# Side-chain changes in a helical minibinder against bacterioferritin

The site on bacterioferritin, a bacterial iron-storage protein, posed a problem of mixed chemistry. Its helices and loops presented aliphatic and aromatic side chains among charged groups and exposed backbone, so a binder had to cover nonpolar surface without leaving polar groups cut off from both water and partners.

Target sequence: MSASLEPVTKASDELKSLLNAAIAREIQVSIQYMWQHVQVVGVKAYAVRDEFKKVAIEEMKHAETIAERLWYLGGTPTTKPAEIKVGTNLKEFLEFDAQAEVEAVEMYRKIIALATQEGDVTTAFIFKEILEDEEEHHDIFTTMLEEL

The starting design was an 86-residue minibinder that faced the site with two helices and their connecting loop.

Starting sequence: SRYERLLAKYARQIAGYEKRMAKYAKRFTKLLGQYLKLAAQGRADDPVAEKKLRDVYKVIGQYLKVDAPYNKVILKYMATEALLNQ

Modelled complex:
């Protein structure tokens, strides 16, 4: 009876800590990309503006998904962003963002490996889907950077 | 022409939304700048910094509520402009 009230998957303190680092990173980039979205103005810049906003909203959804998983595993989600890097012009925005996506890919590969090692198939699945999005974000930002 | 009148109408709507969004964007910029200053001082965990972050999240929400109808009018403007120029 008591086992039915606990999560069926246990996560190490290390995995829970990495999930919280992921949440902090997702909060960071959601704010960072929204800042960049508001800095790019006008009808002629709509496509570029729209990309920053779309990616920002996806990162907000990632933060929610990871937080819900961490809650289930008995952790407490952070509300604090990692270090926000705002930039001063479009080229710098895209350079910072492309680098942020590279770092996310590296972080999420580590989370997938640890979750798999611990038999946490669901956490690994969640992060595989998020990782696909982050590689797409990297492609978006590097493509826009190449078109400057 | 009819397309020119539509573009003028959409341009007025766009200007109105941009004015409302500029208010929220300015507040967002100020709040985030205040948070970043505290964070650079090693005070990111202070109650004051936490309040700034909550206000940042709130103003992002306010901005996005206006941004949704704004985007619809932008797309109408672009579609009408394409028709005028074909």

All structures and outcomes described here were computational predictions, not measurements. Each variant was made from the incumbent, the best design up to that point, and compared with it. Changes always refer to the binder, and target residues are identified as such.

## 1. L32Y+E81W

Binder L32, in the first helix, lay against target I31 and W35, while binder E81, in the second, had no consistent partner. Together, the changes were predicted to destabilize the complex severely, and the starting design was kept.

The variant could not be placed reliably on the target, so its contacts were unknown. Tyrosine may have been too bulky or polar for the leucine's position, but the new tryptophan could also have been responsible.

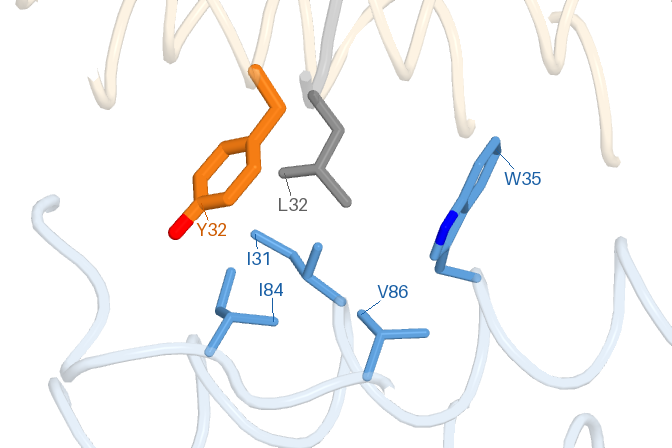
L32Y is shown with the old side chain in gray, the new one in orange, and target I31, W35, I84 and V86 in blue. In every panel, a dashed line is a polar contact in that particular model; the text goes by what most predictions agree on, which may be fewer bonds.

## 2. N71D

Binder N71, in the second helix, rested against target Y46. With aspartate in its place, predicted affinity increased, and the variant became the incumbent.

D71 formed a salt bridge with target K53. Elsewhere, binder L36 reached target V86, and binder Y35 left target P81. Aspartate is nearly the same size as asparagine, so the gain probably came from placing a negative charge beside a basic part of the target.

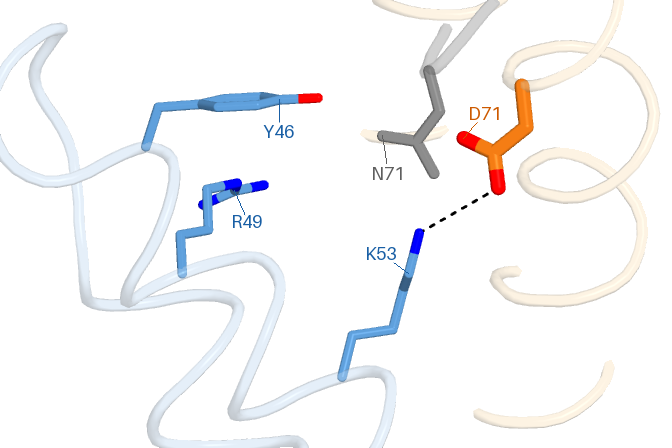
N71D is shown with target Y46, R49 and K53.

## 3. L32F+Y57L

Binder L32 contacted target I31 and W35. In the starting design, Y57 of the second helix covered target I27 and I31 and hydrogen-bonded to the backbone of target T79. Predicted affinity decreased with this pair, and the incumbent stood.

F32 kept the leucine's partners and added target I84 and V86, whereas L57 reached only target I31. Binder F28 and V56 both lost target I31, and binder L36 lost target I84. The larger ring may have displaced its neighbors, or the tyrosine's reach may have been missed.

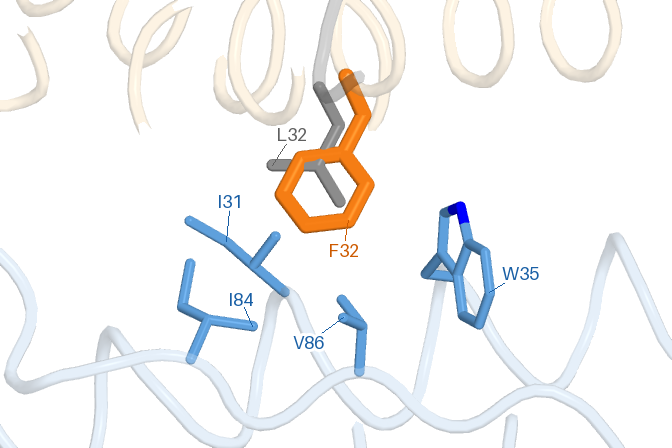
L32F is shown with target I31, W35, I84 and V86.

## 4. V56I+M78L

In the binder's second helix, V56 touched target I31, while M78 had no persistent contact in the incumbent. The combination was predicted to stabilize the complex, and both changes were carried forward.

L78 settled against target V43, although I56 only grazed target I31. Hydrogen bonds appeared from binder T29 to target W35 and from binder D67 to target H37, and binder Y35 regained target P81. Binder L32 lost target I31, and binder L36 drew back from target I84 and V86. A small shift in how the helices sat could explain the gain, which could not be assigned to either change alone.

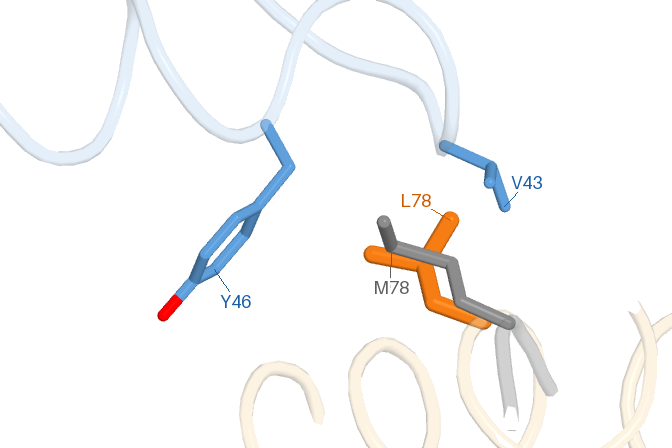
M78L is shown with target V43 and Y46, the old binder superimposed on the new pose.

## 5. L36Q

Binder L36, in the first helix, now made only glancing contact with target I84. Glutamine at this position increased predicted affinity and was taken into the incumbent.

Q36 was just as peripheral to target I84, and binder E50 lost its close packing with target K80 while keeping their salt bridge. These contacts did not explain the gain. A polar amide may simply have suited a largely exposed position better than leucine did.

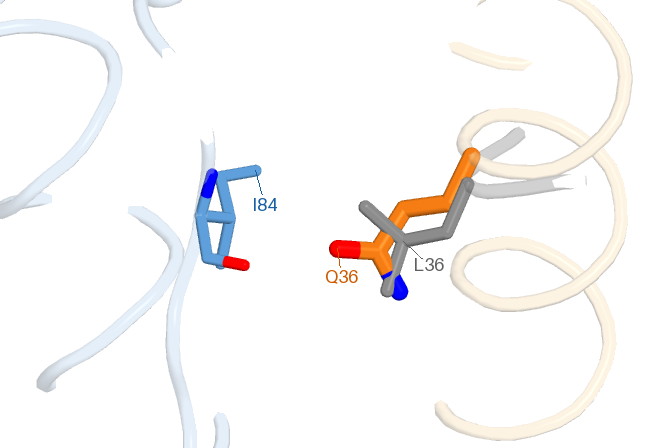
L36Q is shown beside target I84.

## 6. Q36W

Binder Q36, at the fringe of target I84, was exchanged for tryptophan. A large decrease in predicted affinity followed, and glutamine was retained.

W36 lay across target A82, E83 and I84, so broader contact accompanied a poorer result. The rigid indole may have crowded this target loop or screened its polar groups from water, although the contacts alone did not reveal the cause.

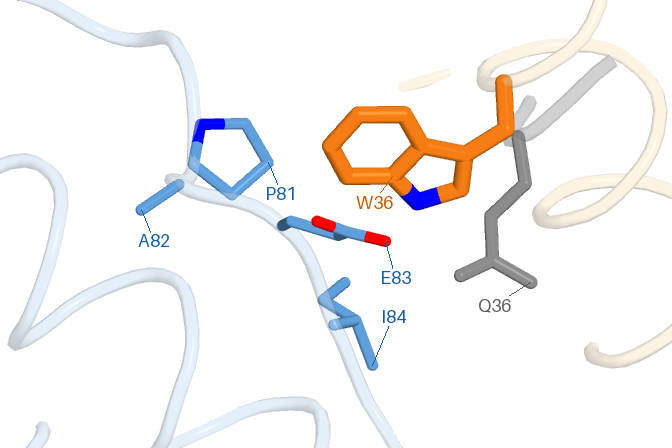
Q36W is shown with target P81, A82, E83 and I84.

## 7. D45L

D45, in the binder's connecting loop, only brushed target K80. Leucine left predicted affinity essentially unchanged and was not adopted.

L45 leaned on target K80, and binder L32 gained contact with target I84. The methylene groups of a lysine can accommodate a nonpolar neighbor, but such packing apparently added little at this loop.

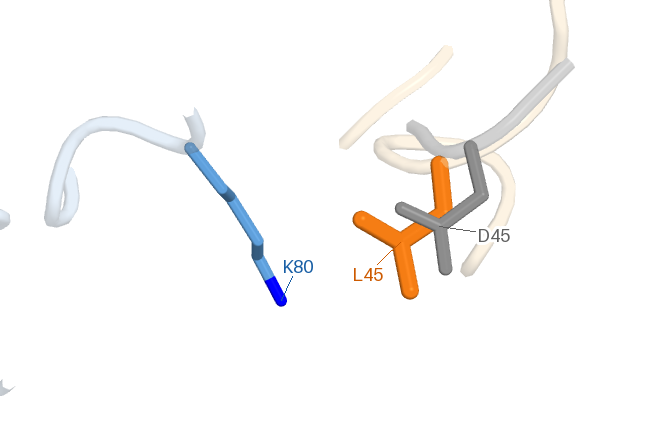
D45L is shown beside target K80.

## 8. A25I+Y70T

Binder A25, in the first helix, sat against target V38. Binder Y70, in the second, lay along target R49 and hydrogen-bonded to the backbone of target G42. The changes were predicted to destabilize the complex and were dropped.

I25 still met target V38, but T70 no longer engaged the target. Binder Y63 replaced D67 as the hydrogen-bond partner of target H37, binder I56 reached target I31, and binder E81 paired with target K44. Loss of the tyrosine's interactions was a plausible cause, as was crowding by isoleucine where alanine had fitted.

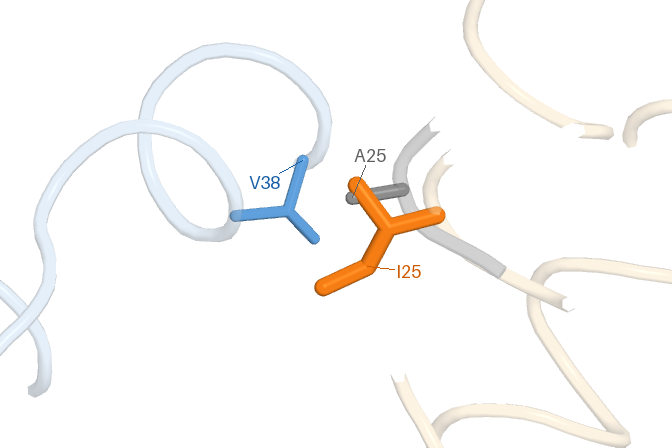
A25I is shown beside target V38.

## 9. E50F+L78I

Near opposite ends of the binder's second helix, E50 formed a salt bridge with target K80 and L78 contacted target V43. Predicted affinity hardly moved, leaving the incumbent in place.

F50 gave up the salt bridge and merely skimmed target T79. I78 kept target V43, and binder L32 picked up target I84. Unless opposing effects cancelled, the salt bridge contributed little and either leucine isomer served at position 78.

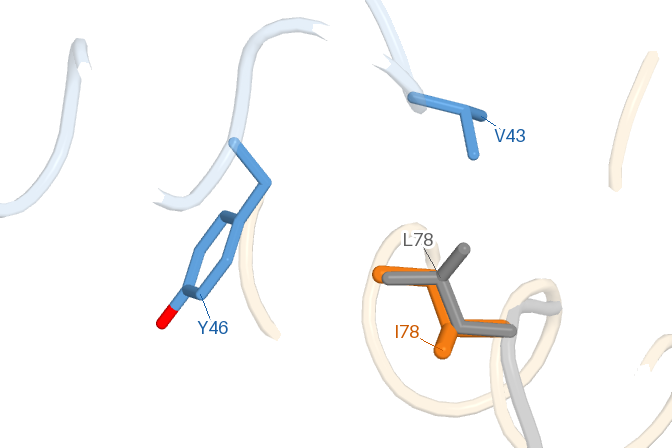
L78I is shown with target V43 and Y46.

## 10. F28L+L64I

Binder F28, in the first helix, spanned target I31, M34, W35 and V38, while binder L64, in the second, touched target M34 and K53. This variant decreased predicted affinity and was set aside.

L28 retained only target W35 and V38, and I64 fell out of contact. Binder A25 lost target V38, although binder E18 reached target V41 and binder L32 and Q36 met target I84. Leucine probably covered the nonpolar patch less completely than the phenyl ring, but a cost from I64 could not be excluded.

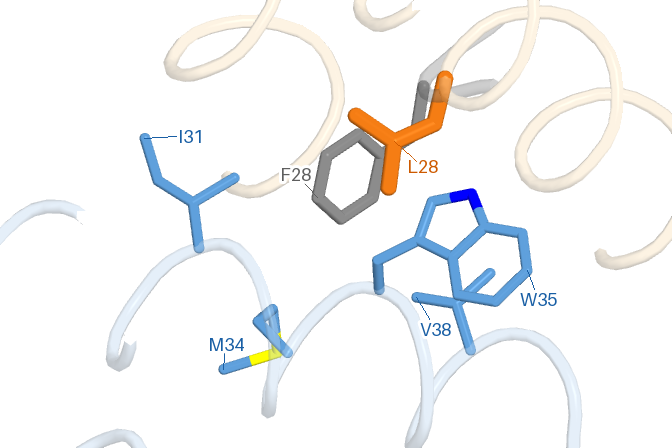
F28L is shown with target I31, M34, W35 and V38.

## 11. L53A

Binder L53, early in the second helix, rested on P81 in a target loop. Shortening it to alanine was predicted to destabilize the complex greatly, so leucine stayed.

A53 scarcely reached target T79 and P81. Binder I56 and I60 gained target I31, and binder Y57 hydrogen-bonded to target S30. Farther away, binder A25, D67 and Y70 lost their respective contacts with target V38, H37 and G42. The leucine therefore seemed to be a support that positioned the rest of the interface.

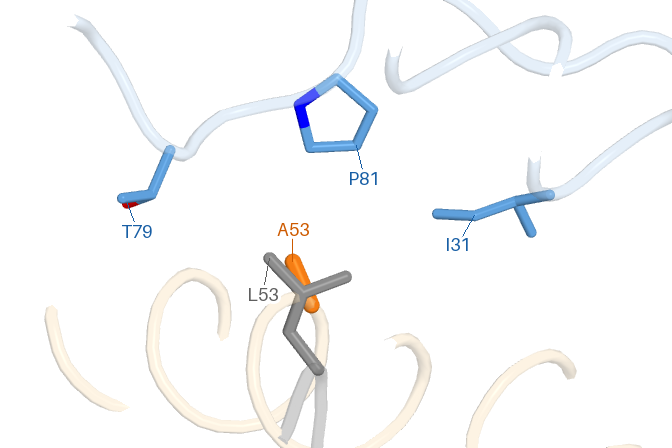
L53A is shown with target I31, T79 and P81.

## 12. L53Y

The same binder leucine, in contact with target P81, was next changed to tyrosine. Predicted affinity decreased, and the incumbent was kept.

Y53 lay against target T79 and hydrogen-bonded to its backbone and side chain, but no longer covered target P81. Hydrogen bonds that compete with water may have been a poor exchange for nonpolar contact with the proline ring. Both replacements of L53 had weakened that contact.

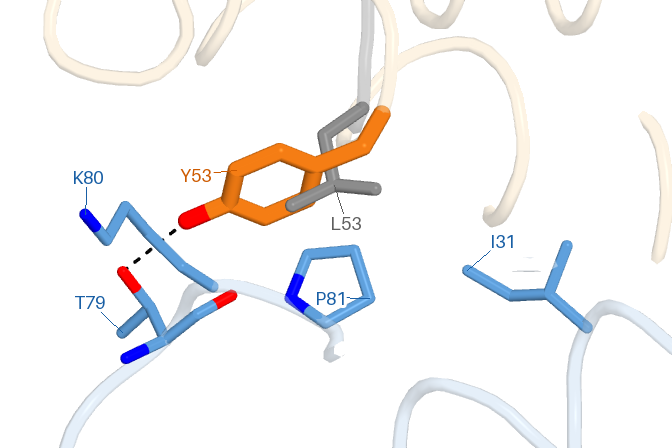
L53Y is shown with target I31, T79, K80 and P81.

## 13. A44Q

A44, in the binder's loop, made marginal contact with target K80. Glutamine had no appreciable effect on the predicted stability of the complex and was not kept.

Q44 formed a hydrogen bond to the backbone of target P81. The cost of ordering and desolvating a flexible side chain may have offset that bond.

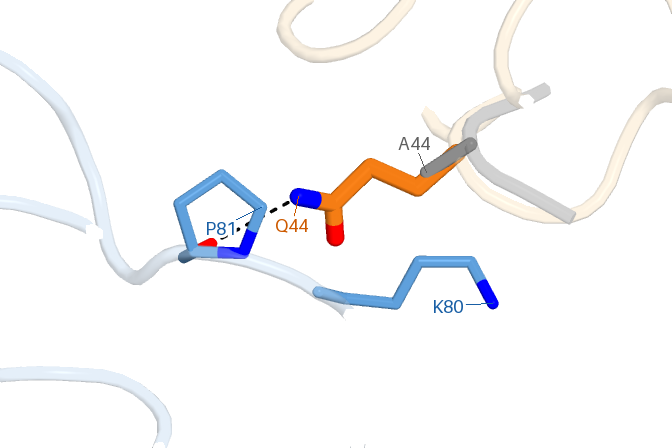
A44Q is shown with target K80 and P81.

## 14. L64A

Binder L64, which lay against target M34 and K53, was cut back to alanine. Predicted affinity remained comparable, and the incumbent stood.

A64 lost these partners, while binder E18 gained target V41 and binder L32 and Q36 gained target I84. The leucine's packing was apparently dispensable or readily compensated. This pointed to F28L as the likelier cause of the decrease in variant 10, although isoleucine at position 64 was not tested alone.

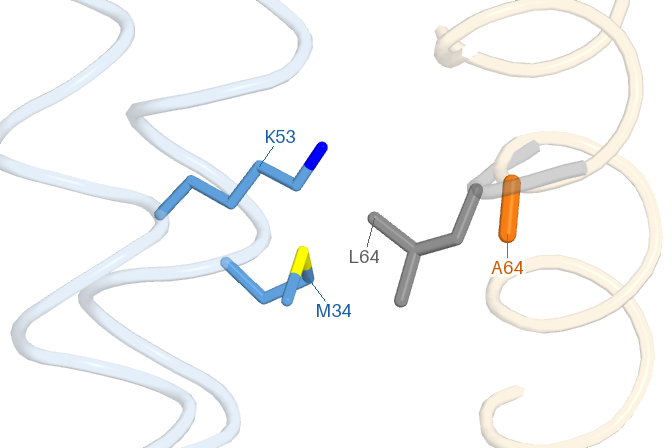
L64A is shown with target M34 and K53.

## 15. E50D

Binder E50, the salt-bridge partner of target K80, was shortened by one methylene group. The change was predicted neither to stabilize nor to destabilize the complex, and glutamate remained.

D50 preserved the salt bridge. The backbone of binder A44 also hydrogen-bonded to target K80, and binder L32 met target I84. As in variant 9, position 50 appeared tolerant, perhaps because the lysine was mobile and well solvated.

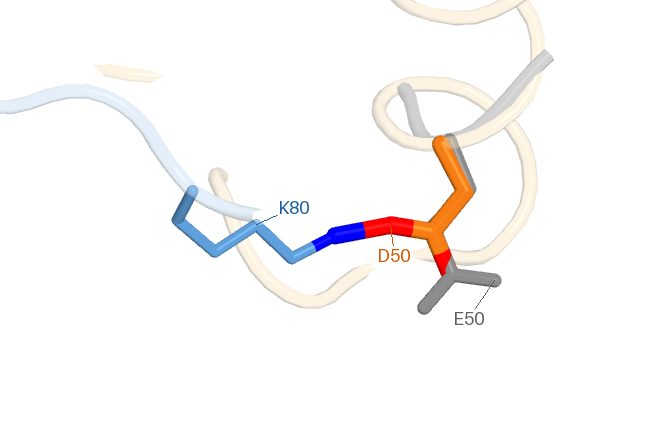
E50D is shown beside target K80.

## 16. D67E+L78M

Binder D67, midway along the second helix, hydrogen-bonded to target H37 and formed salt bridges with target R49 and K53. Binder L78 touched target V43. Predicted affinity stayed level, and neither change was carried forward.

E67 kept the aspartate's interactions and also lay against target H37, while binder Y63 lost its hydrogen bond to target R49. M78 contacted target Y46 in place of V43. Either acid seemed able to serve the basic patch. The return of methionine without a net cost also cautioned against crediting M78L alone for variant 4.

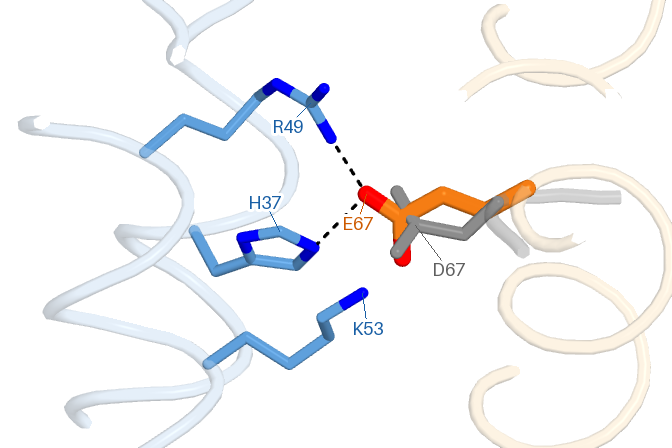
D67E is shown with target H37, R49 and K53.

## 17. D45E

Binder D45, only just within reach of target K80, was lengthened to glutamate. No clear difference in predicted affinity resulted, and aspartate was retained.

E45 ran alongside target K80 and formed a salt bridge with it. Since neither leucine nor glutamate helped here, closer contact with this lysine probably offered little beyond what water already provided.

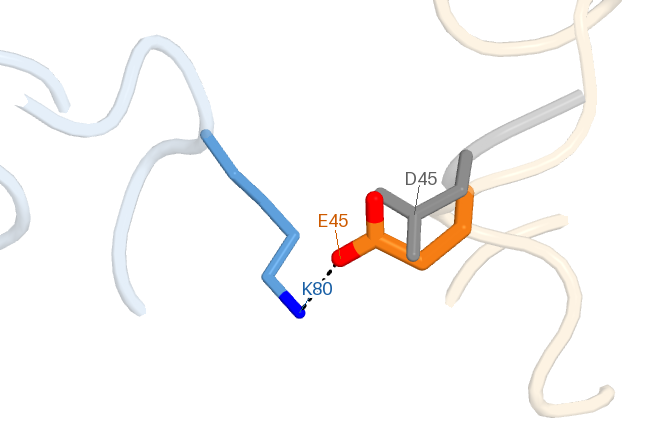
D45E is shown beside target K80.

## 18. T29V+Y63I

Binder T29, in the first helix, hydrogen-bonded to target W35. Binder Y63, in the second, contacted target V38 and hydrogen-bonded to target R49. The complex was predicted to be about as stable with these changes as without, and the incumbent was kept.

V29 rested against target W35, and I63 against target M34 and V38. Binder I14, L32 and I56 gained target V43, I84 and I31, respectively, while binder F28, D67 and Y70 lost target V38, K53 and G42. Added nonpolar contact may have balanced the lost polar interactions.

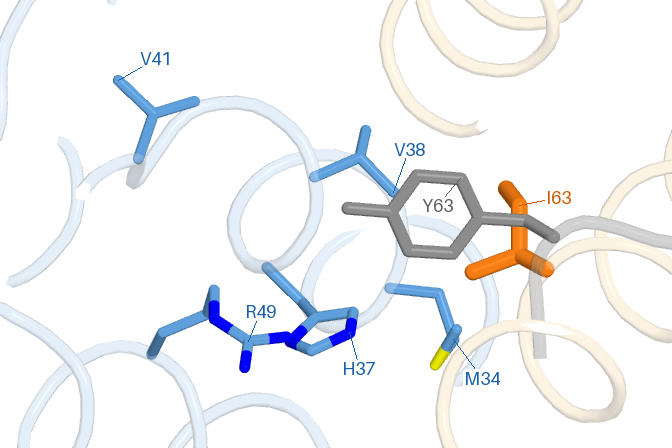
Y63I is shown with target M34, H37, V38, V41 and R49.

## The final design and what the predictions favored

The best design overall was variant 5, which carried L36Q+V56I+N71D+L78 relative to the start, the last of these arising from M78L. Its predicted affinity was far higher than that of the starting design, and its interface was modelled with confidence.

Final sequence: SRYERLLAKYARQIAGYEKRMAKYAKRFTKLLGQYQKLAAQGRADDPVAEKKLRDIYKVIGQYLKVDAPYDKVILKYLATEALLNQ

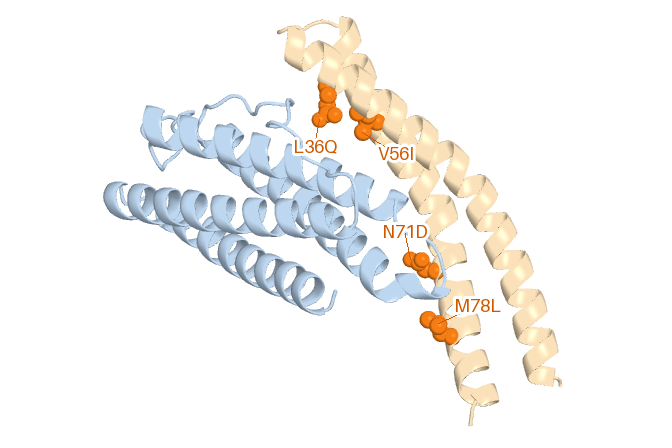
The final complex is shown with the target in pale blue, the binder in pale orange, and side chains that differ from the start as orange spheres.

The predictions favored well-fitted nonpolar side chains combined with acids facing the target's basic patch. The clearest requirements were a leucine at binder position 53 against target P81, and an aspartate at 71, which joined binder D67 in pairing with target R49 and K53 despite lying near target D50. At the peripheral position 36, polar glutamine was preferred to leucine and, by a wide margin, to tryptophan.

Paired changes gave less certain support for keeping binder F28 over target I31, M34, W35 and V38, along with a small residue at binder position 25, leucine at 32, and tyrosines at 57 and 70. Binder I74, L75, Y77 and L78 covered target V43 and Y46, but only position 78 was varied, and it appeared to accept several medium-sized nonpolar residues. Binder positions 44, 45, 50 and 64 tolerated substitution, as did 29 and 63 when changed together, and extra contact with target K80 brought no predicted benefit.

The predictions argued against alanine or tyrosine at binder position 53, tryptophan at 36 and, more tentatively, aromatic rings at 32, even where the larger side chain touched more of the target.